Mutating a minibinder against capsule biosynthesis phosphatase

Target, capsule biosynthesis phosphatase: MINMERSIVLDIDGTLCPIRRRDETYDDLKPYPEIIEKLAEYRSMGFYVILYTARNMKTHQGNMGLIMARTAKQLIHWLDKHEVPYDELFFGKPWPGKGGFYVDDKAIRPDEFLGKSYEEILKIVGKDE

Starting binder: GNSSYNGMQVALIKSKDTGKFPVRLIGYRKVKDPENYEYLIEFLEDMKDDIAPKNFKRVLKLVKRLREEALQ

Predicted structure:
């Protein structure tokens, strides 16, 4: 049973899989097995899994038509090929640039996601009740 | 370029029941370049078999209308 009160919003490049190198294609990338296992574990607990990517936002300068036309089919097929457990996929995440970053009180780092229990994560993101 | 504020998002929701994606345009601003919508039509046609038929028709009609407005 999916519980909308408990969602994970996960990045793709640099989180679910490595950042693509210049001599690689996106089809060459493999997801990190430990991330897949964690997602499956949380999903079995009823978490709703949202993938949210900035992929190709820099390349196409935020042109959503180009991003969808050039990115979506390959990414969907790649996710299915690797049996990534997810419920929703969002494109159009703002890319903060090389010198930028995201600030969010609900955010943790990928190594925290892997290395901490759900209870420990809740203490970080203020869900301690 | 470090601009990422086109403002439009596209959400694909994987349906447990049908295996088809409802497609949603979220938070979009009208874009004046008709090529943006032409590429979005290309995406919709390329993914037609993976998109729920009602959503495909609704979104395609919307995108075509936005393209016509951009040509004005």
């Amino acid at each position: 049973m999916i519980n909308m009160e408990r969602s994970i919003v996960l990045d793709i490049d640099g989180t679910l899989c490595p950042i693509r190198r210049r001599d690689e294609t996106y089809d060459d990338l493999k997801p990190y097995p430990e991330i897949i296992e964690k997602l499956a574990e949380y999903r079995s607990m009823g978490f709703y899994v949202i993938l949210y990517t900035a992929r190709n936002m820099k390349t196409h300068q935020g042109n959503m038509g180009l991003i969808m036309a050039r990115t979506a089919k390959q990414l969907i097929h790649w996710l299915d090929k690797h049996e990534v457990p997810y419920d929703e996929l969002f494109f159009g995440k703002p890319w903060p640039g090389k010198g930028g970053f995201y600030v969010d009180d609900k955010a943790i780092r990928p190594d925290e996601f892997l290395g901490k229990s759900y209870e420990e994560i809740l203490k970080i993101v203020g869900k301690d009740e | 370029g470090n601009s990422s504020y086109n403002g439009m998002q596209v959400a694909l929701i994987k349906s447990k029941d049908t295996g088809k994606f409802p497609v949603r345009l979220i938070g979009y601003r009208k874009v004046k370049d008709p090529e943006n919508y032409e590429y979005l039509i290309e995406f919709l046609e390329d993914m037609k078999d993976d998109i729920a038929p009602k959503n495909f028709k609704r979104v395609l009609k919307l995108v075509k209308r936005l393209r016509e407005e951009a040509l004005q």

All structures and binding outcomes here are computed predictions, not measurements.

Problem: What's the binding verdict on the binder mutations Met8Gln and Lys14Tyr?

Solution: Unfavorable: predicted binding is much weaker. In the starting binder, loop residue Met8 rests against target Met64, and Lys14, on the first strand, forms a salt bridge with target Asp80. Giving up a hydrophobic contact and a charge pair could both hurt, but the variant cannot be placed reliably, so its contacts are unknown. The starting design remains the current lead.

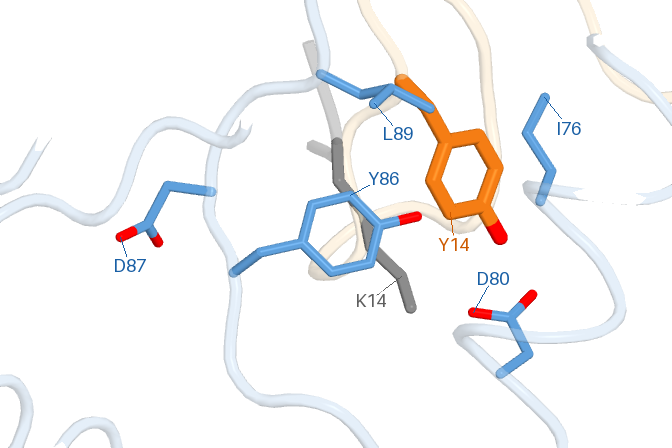
Lys14Tyr laid onto the earlier pose, with the old side chain gray, the new one orange, and target Ile76, Asp80, Tyr86 and Asp87 blue. The close-ups each come from a single predicted structure, whose polar contacts are dashed; some don't hold up in repeat predictions, and the text doesn't count them.

Problem: Is binding to the target preserved in the Lys16Arg and Asn36Thr variant?

Solution: Preserved and greatly improved, by prediction. Loop residue Lys16 has no steady partner, whereas arginine lies against target Ile2 and pairs with Asp87, despite the target's positive Arg43 nearby. On the binder's first helix, position 36 trades a hydrogen bond to the backbone of target Gly65 for one to Asn63. Either mutation may contribute, and both enter the current lead.

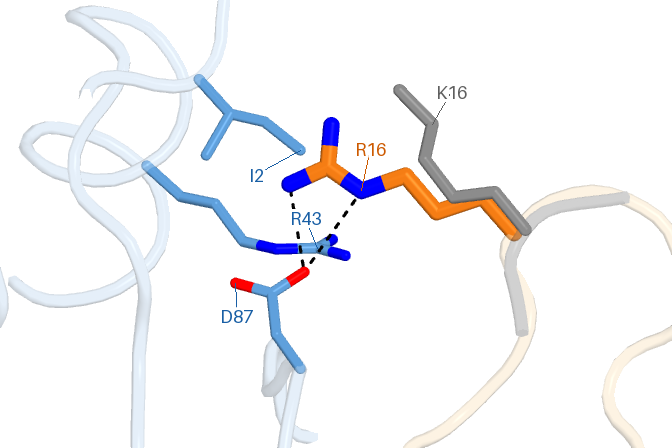
Lys16Arg beside target Ile2, Arg43 and Asp87.

Problem: Is binding diminished in the Tyr39Gln and Phe43Tyr variant?

Solution: Yes, modelled binding is sharply diminished. In the current lead, these first-helix rings cover a target helix, Tyr39 at Gly65 and Leu66, and Phe43 at Met68, Ala69 and Ala72. Removing one ring and adding a hydroxyl to the other probably suits this nonpolar surface poorly, though no dependable arrangement emerges to confirm it. Both mutations are dropped.

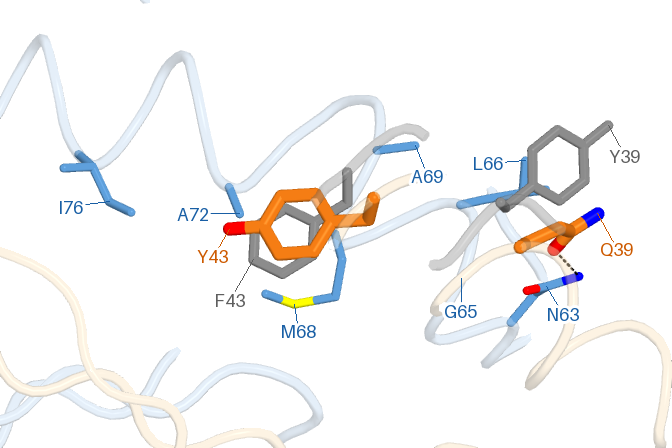
Tyr39Gln and Phe43Tyr with target Gly65, Leu66, Met68, Ala69 and Ala72.

Problem: Following Ser4Gly and Lys14Arg, how does the binder compare with the current lead?

Solution: It is predicted to bind comparably. Arg14 keeps the salt bridge to target Asp80 and adds a hydrogen bond to Tyr86, while Gly4, in a binder loop, only grazes target Gln61. Elsewhere, binder Asp46 stops packing against target Lys73. These small shifts may offset one another, and the current lead stands.

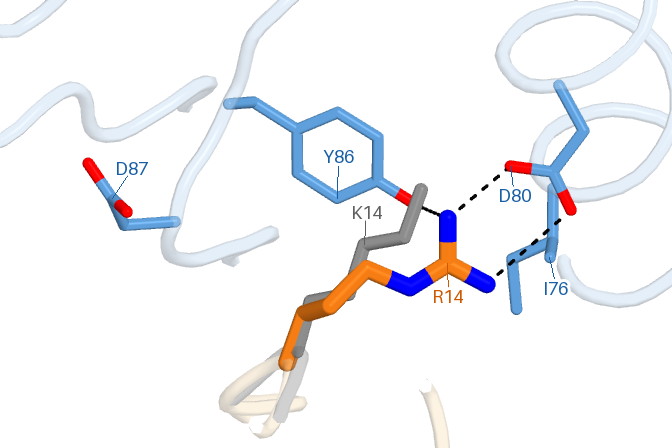
Lys14Arg among target Ile76, Asp80, Tyr86 and Asp87.

Problem: Does binding survive Ala11Arg and Leu40Tyr intact?

Solution: No, it is expected to weaken severely. First-strand Arg11 keeps alanine's contact with target Phe90 and gains a salt bridge to Glu88. On the binder's first helix, however, Tyr40 meets target Met64 instead of Met68. The binder's opening loop also rearranges: Asn6 gains backbone hydrogen bonds, while Met8 loses target Met64 and Gln9 loses its bond to target Tyr52. Tyrosine may fit leucine's place badly, but this step cannot separate the mutations, and neither is kept.

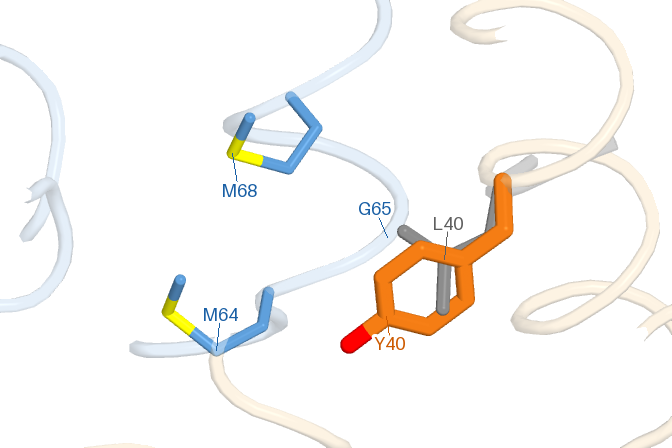
Leu40Tyr next to target Met64, Gly65 and Met68.

Problem: What's the binding verdict on Lys14Arg with Pro22Thr?

Solution: Favorable: predicted binding is stronger. Arg14 again holds target Asp80 and adds a hydrogen bond to Tyr86, as its broad charged tip allows. Binder Leu12 gains target Met68, while binder Met47 loses target Ile76. Position 22, on the second strand, has no lasting target contact before or after. Since Arg14 brings no gain alongside Ser4Gly, threonine may help indirectly, perhaps by suiting a strand better than proline. Both mutations join the current lead.

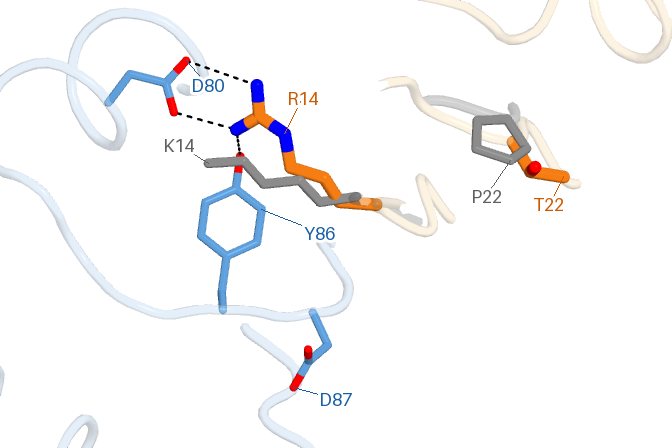
Lys14Arg and Pro22Thr, shown with target Asp80, Tyr86 and Asp87.

Problem: Is binding preserved in the Arg14His and Leu40Ser variant?

Solution: No, computed binding is greatly reduced. Histidine, shorter and mostly uncharged, still touches target Tyr86 but loses the hydrogen bond to it and the salt bridge to Asp80. Little Ser40 scarcely reaches target Gly65 and Met68, which leucine covers, and the binder's opening loop shifts again. Either loss could account for the drop, and the pair is discarded.

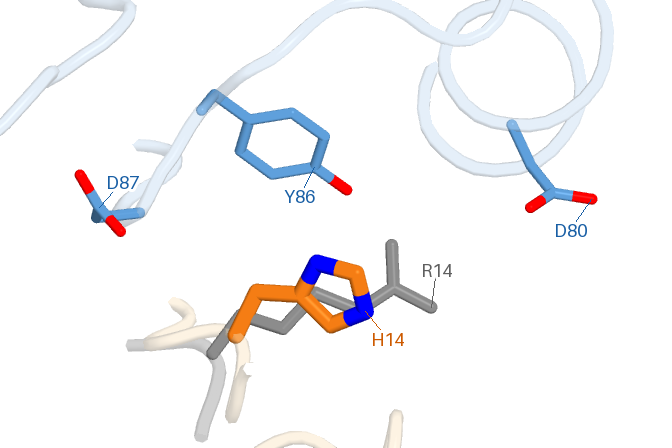
Arg14His facing target Asp80, Tyr86 and Asp87.

Problem: Is binding diminished by Met8Phe and Arg16His?

Solution: No, it is predicted to stay about level. Phe8 takes over methionine's hydrophobic contact with target Met64. His16 stays against target Ile2 and hydrogen-bonds to Arg43 and Asp87, so relief from charge repulsion may make up for the lost salt bridge. The current lead is unchanged.

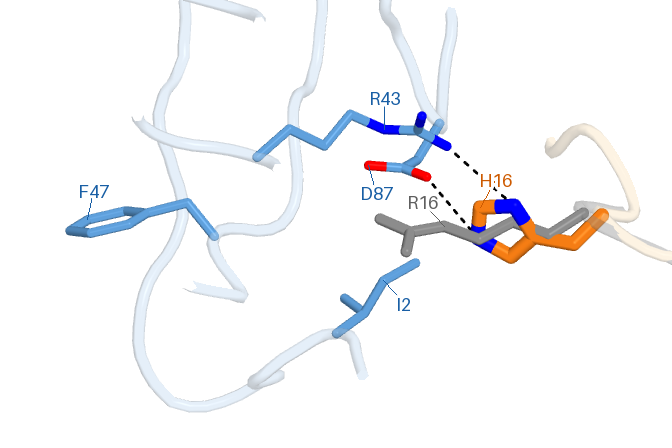
Arg16His near target Ile2, Arg43, Phe47 and Asp87.

Problem: After Tyr5His and Val10Ile, how does the binder compare with the current lead?

Solution: Its modelled binding is comparable. On the first strand, Ile10 matches valine's contacts with target Met64 and Met68 and its backbone hydrogen bond to Phe91. Loop residue His5 gives up tyrosine's contacts with target Met57 and Gly62, which suggests they matter little. Neither mutation is carried forward.

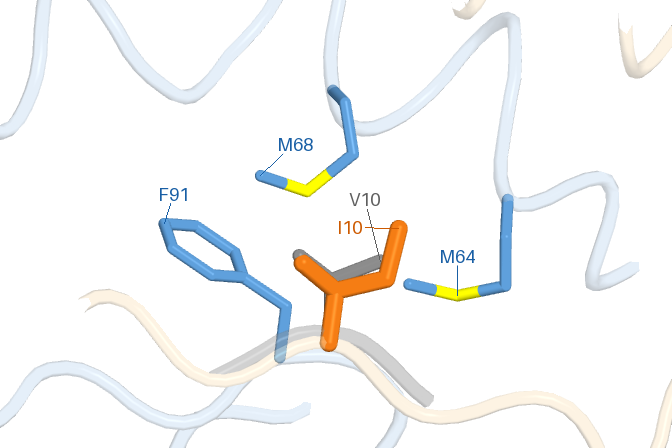
Val10Ile with target Met64, Met68 and Phe91.

Problem: Does binding survive Ile13Leu and Glu42Ile intact?

Solution: Yes, intact in the prediction, with no gain. First-strand Leu13 leans on target Glu88 as isoleucine does. First-helix Ile42 forfeits a salt bridge to target Arg70 and merely brushes Ala69, so that charge pair appears dispensable. The current lead stays.

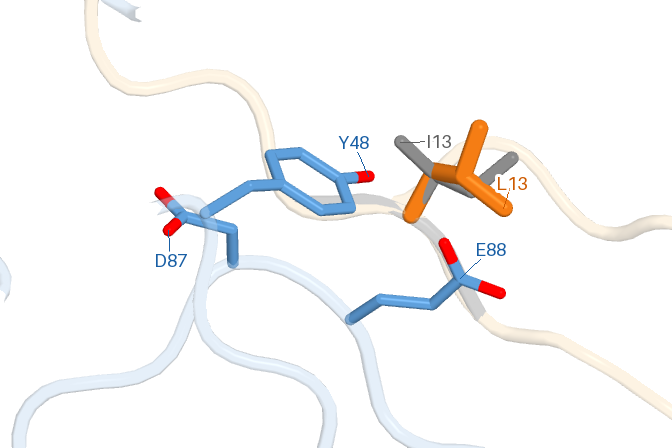
Ile13Leu alongside target Tyr48, Asp87 and Glu88.

Problem: What's the binding verdict on Tyr5Glu and Arg16Lys?

Solution: Indifferent: no real change is predicted. Glu5 lets go of target Met57 and Gly62. Lys16 loses target Ile2 and Asp87 while remaining near the like-charged Arg43. The contacts do not explain why this costs so little, which cautions against crediting Arg16 alone for the earlier gain. Neither mutation is adopted.

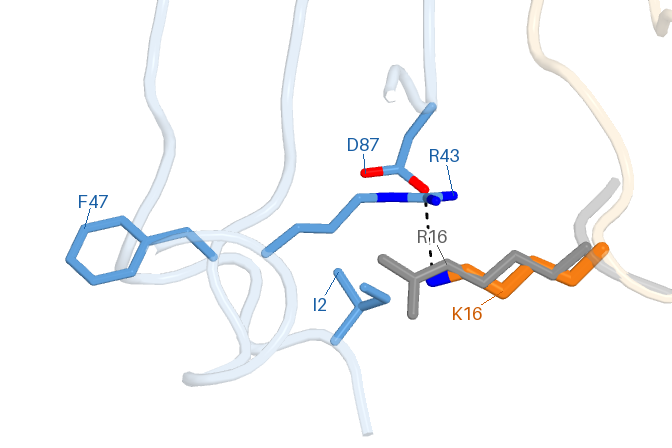
Arg16Lys beside target Ile2, Arg43, Phe47 and Asp87.

Problem: Is binding preserved in the Ile26Met and Thr36Ile variant?

Solution: Yes, computed binding is essentially the same. On the second strand, methionine replaces isoleucine as a nonpolar partner for target Phe90. Ile36 lacks threonine's hydroxyl, so it loses the hydrogen bond to target Asn63 and only skims that residue and Gly65. This bond seems inessential too, and the current lead holds.

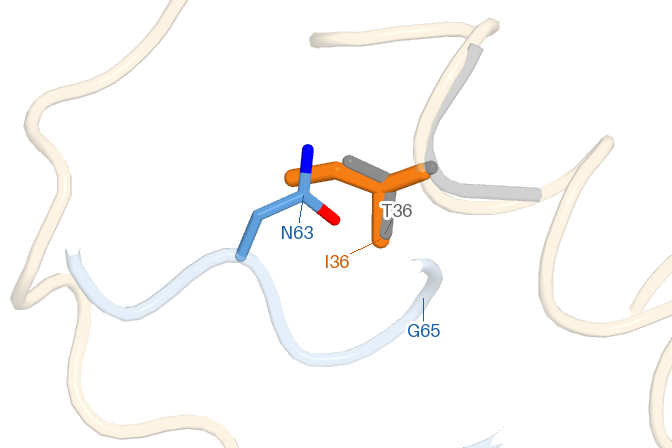
Thr36Ile next to target Asn63 and Gly65.

Problem: Is binding diminished in the Ala11Phe and Phe21Tyr variant?

Solution: Yes, predicted binding is diminished. Phe11 touches target Glu88 as well as Phe90, and second-strand Tyr21 keeps target Ile76 while hydrogen-bonding to Tyr86. Yet binder Arg14 loses its own bond to that tyrosine, and binder Leu12 loses target Met68. The added bulk may unsettle the first strand despite some new helix contacts. The pair is rejected.

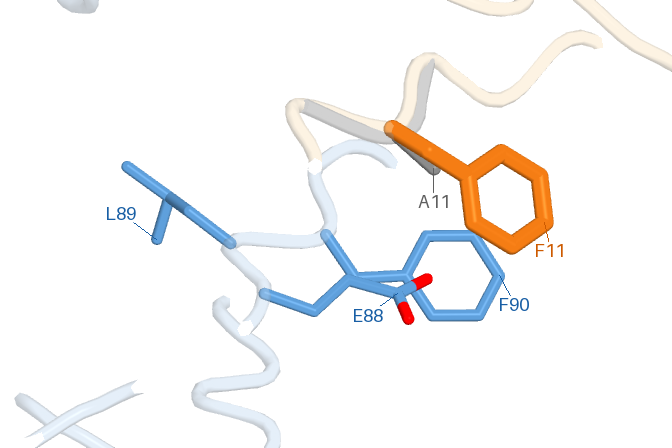
Ala11Phe with target Glu88, Leu89 and Phe90.

Problem: Following Tyr39Phe and Leu40Glu, how does the binder compare with the current lead?

Solution: It is expected to bind far worse. Phe39 retains tyrosine's contacts with target Gly65 and Leu66, but Glu40 loses target Met68 and hardly meets Gly65. The binder's opening loop rearranges as in the other steps that replace Leu40. A charge on this nonpolar patch is the likelier cause, though it is not tested alone. Neither mutation is kept.

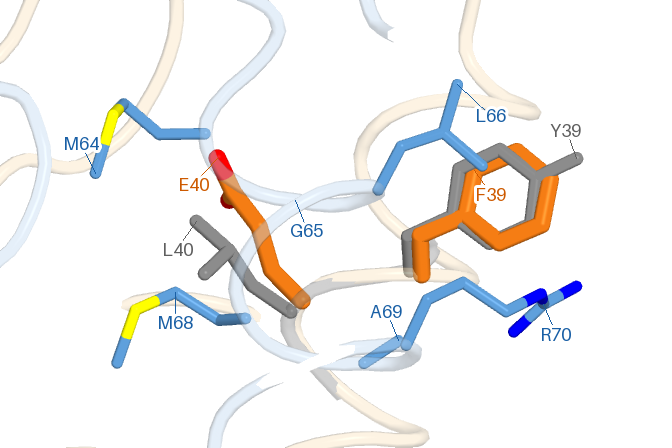
Tyr39Phe and Leu40Glu near target Met64, Gly65, Leu66 and Met68.

Problem: Does binding survive Asp17Lys and Phe56Tyr intact?

Solution: Yes, modelled binding is about the same. Binder position 17 sits in a loop and position 56 in the second helix. Neither engages the target steadily before or after, which probably explains the indifference. The current lead remains.

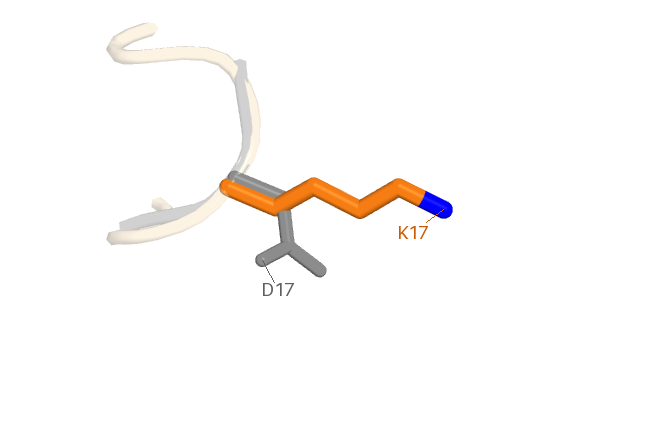
Asp17Lys, with no target residue close enough to draw.

Problem: What's the binding verdict on Val10Met and Ile13Lys?

Solution: Indifferent: predicted binding hardly moves. Met10 keeps valine's contacts with target Met64, Met68 and Phe91. Lys13 lies against target Glu88 without forming a salt bridge, although binder Arg24 gains one there. Binder Gln9 and Leu12 shed some contacts, perhaps offsetting that gain. Neither mutation is taken up.

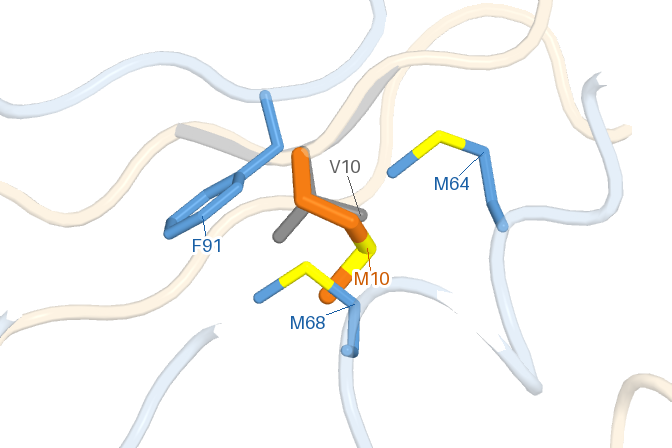
Val10Met among target Met64, Met68 and Phe91.

The best design overall carries Lys14Arg, Lys16Arg, Pro22Thr and Asn36Thr, and is predicted to bind far better than the start.

Final binder: GNSSYNGMQVALIRSRDTGKFTVRLIGYRKVKDPETYEYLIEFLEDMKDDIAPKNFKRVLKLVKRLREEALQ

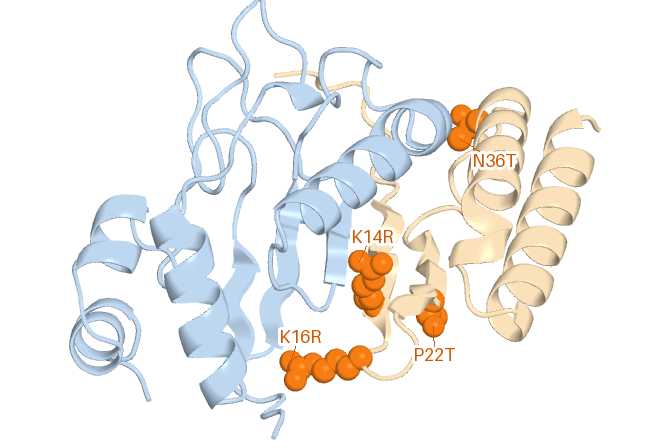
The whole final complex, with the target pale blue, the binder pale orange and side chains that differ from the start as orange spheres.

The predictions favor a binder whose first strand pairs, through the backbone at positions 10, 12 and 14, with target Phe91, Leu89 and Asp87. They favor a long positive side chain at 14 for target Asp80, best as arginine accompanied by Thr22. Nonpolar residues at binder positions 8, 10, 12 and 26 meet target Met64, Met68 and Phe90. On the binder's first helix, the preferred set is aromatic rings at 39 and 43 with leucine at 40, covering the target from Gly65 to Ala72. Arg16 and Thr36 help as a pair, though each tolerates replacement, as do binder positions 5, 13 and 42.

The predictions disfavor tyrosine, serine or glutamate at binder position 40, tyrosine or histidine at 14, bulky residues at 11, and Gln39 with Tyr43. Each warning comes from paired mutations, so those that recur, above all at Leu40, deserve the most weight.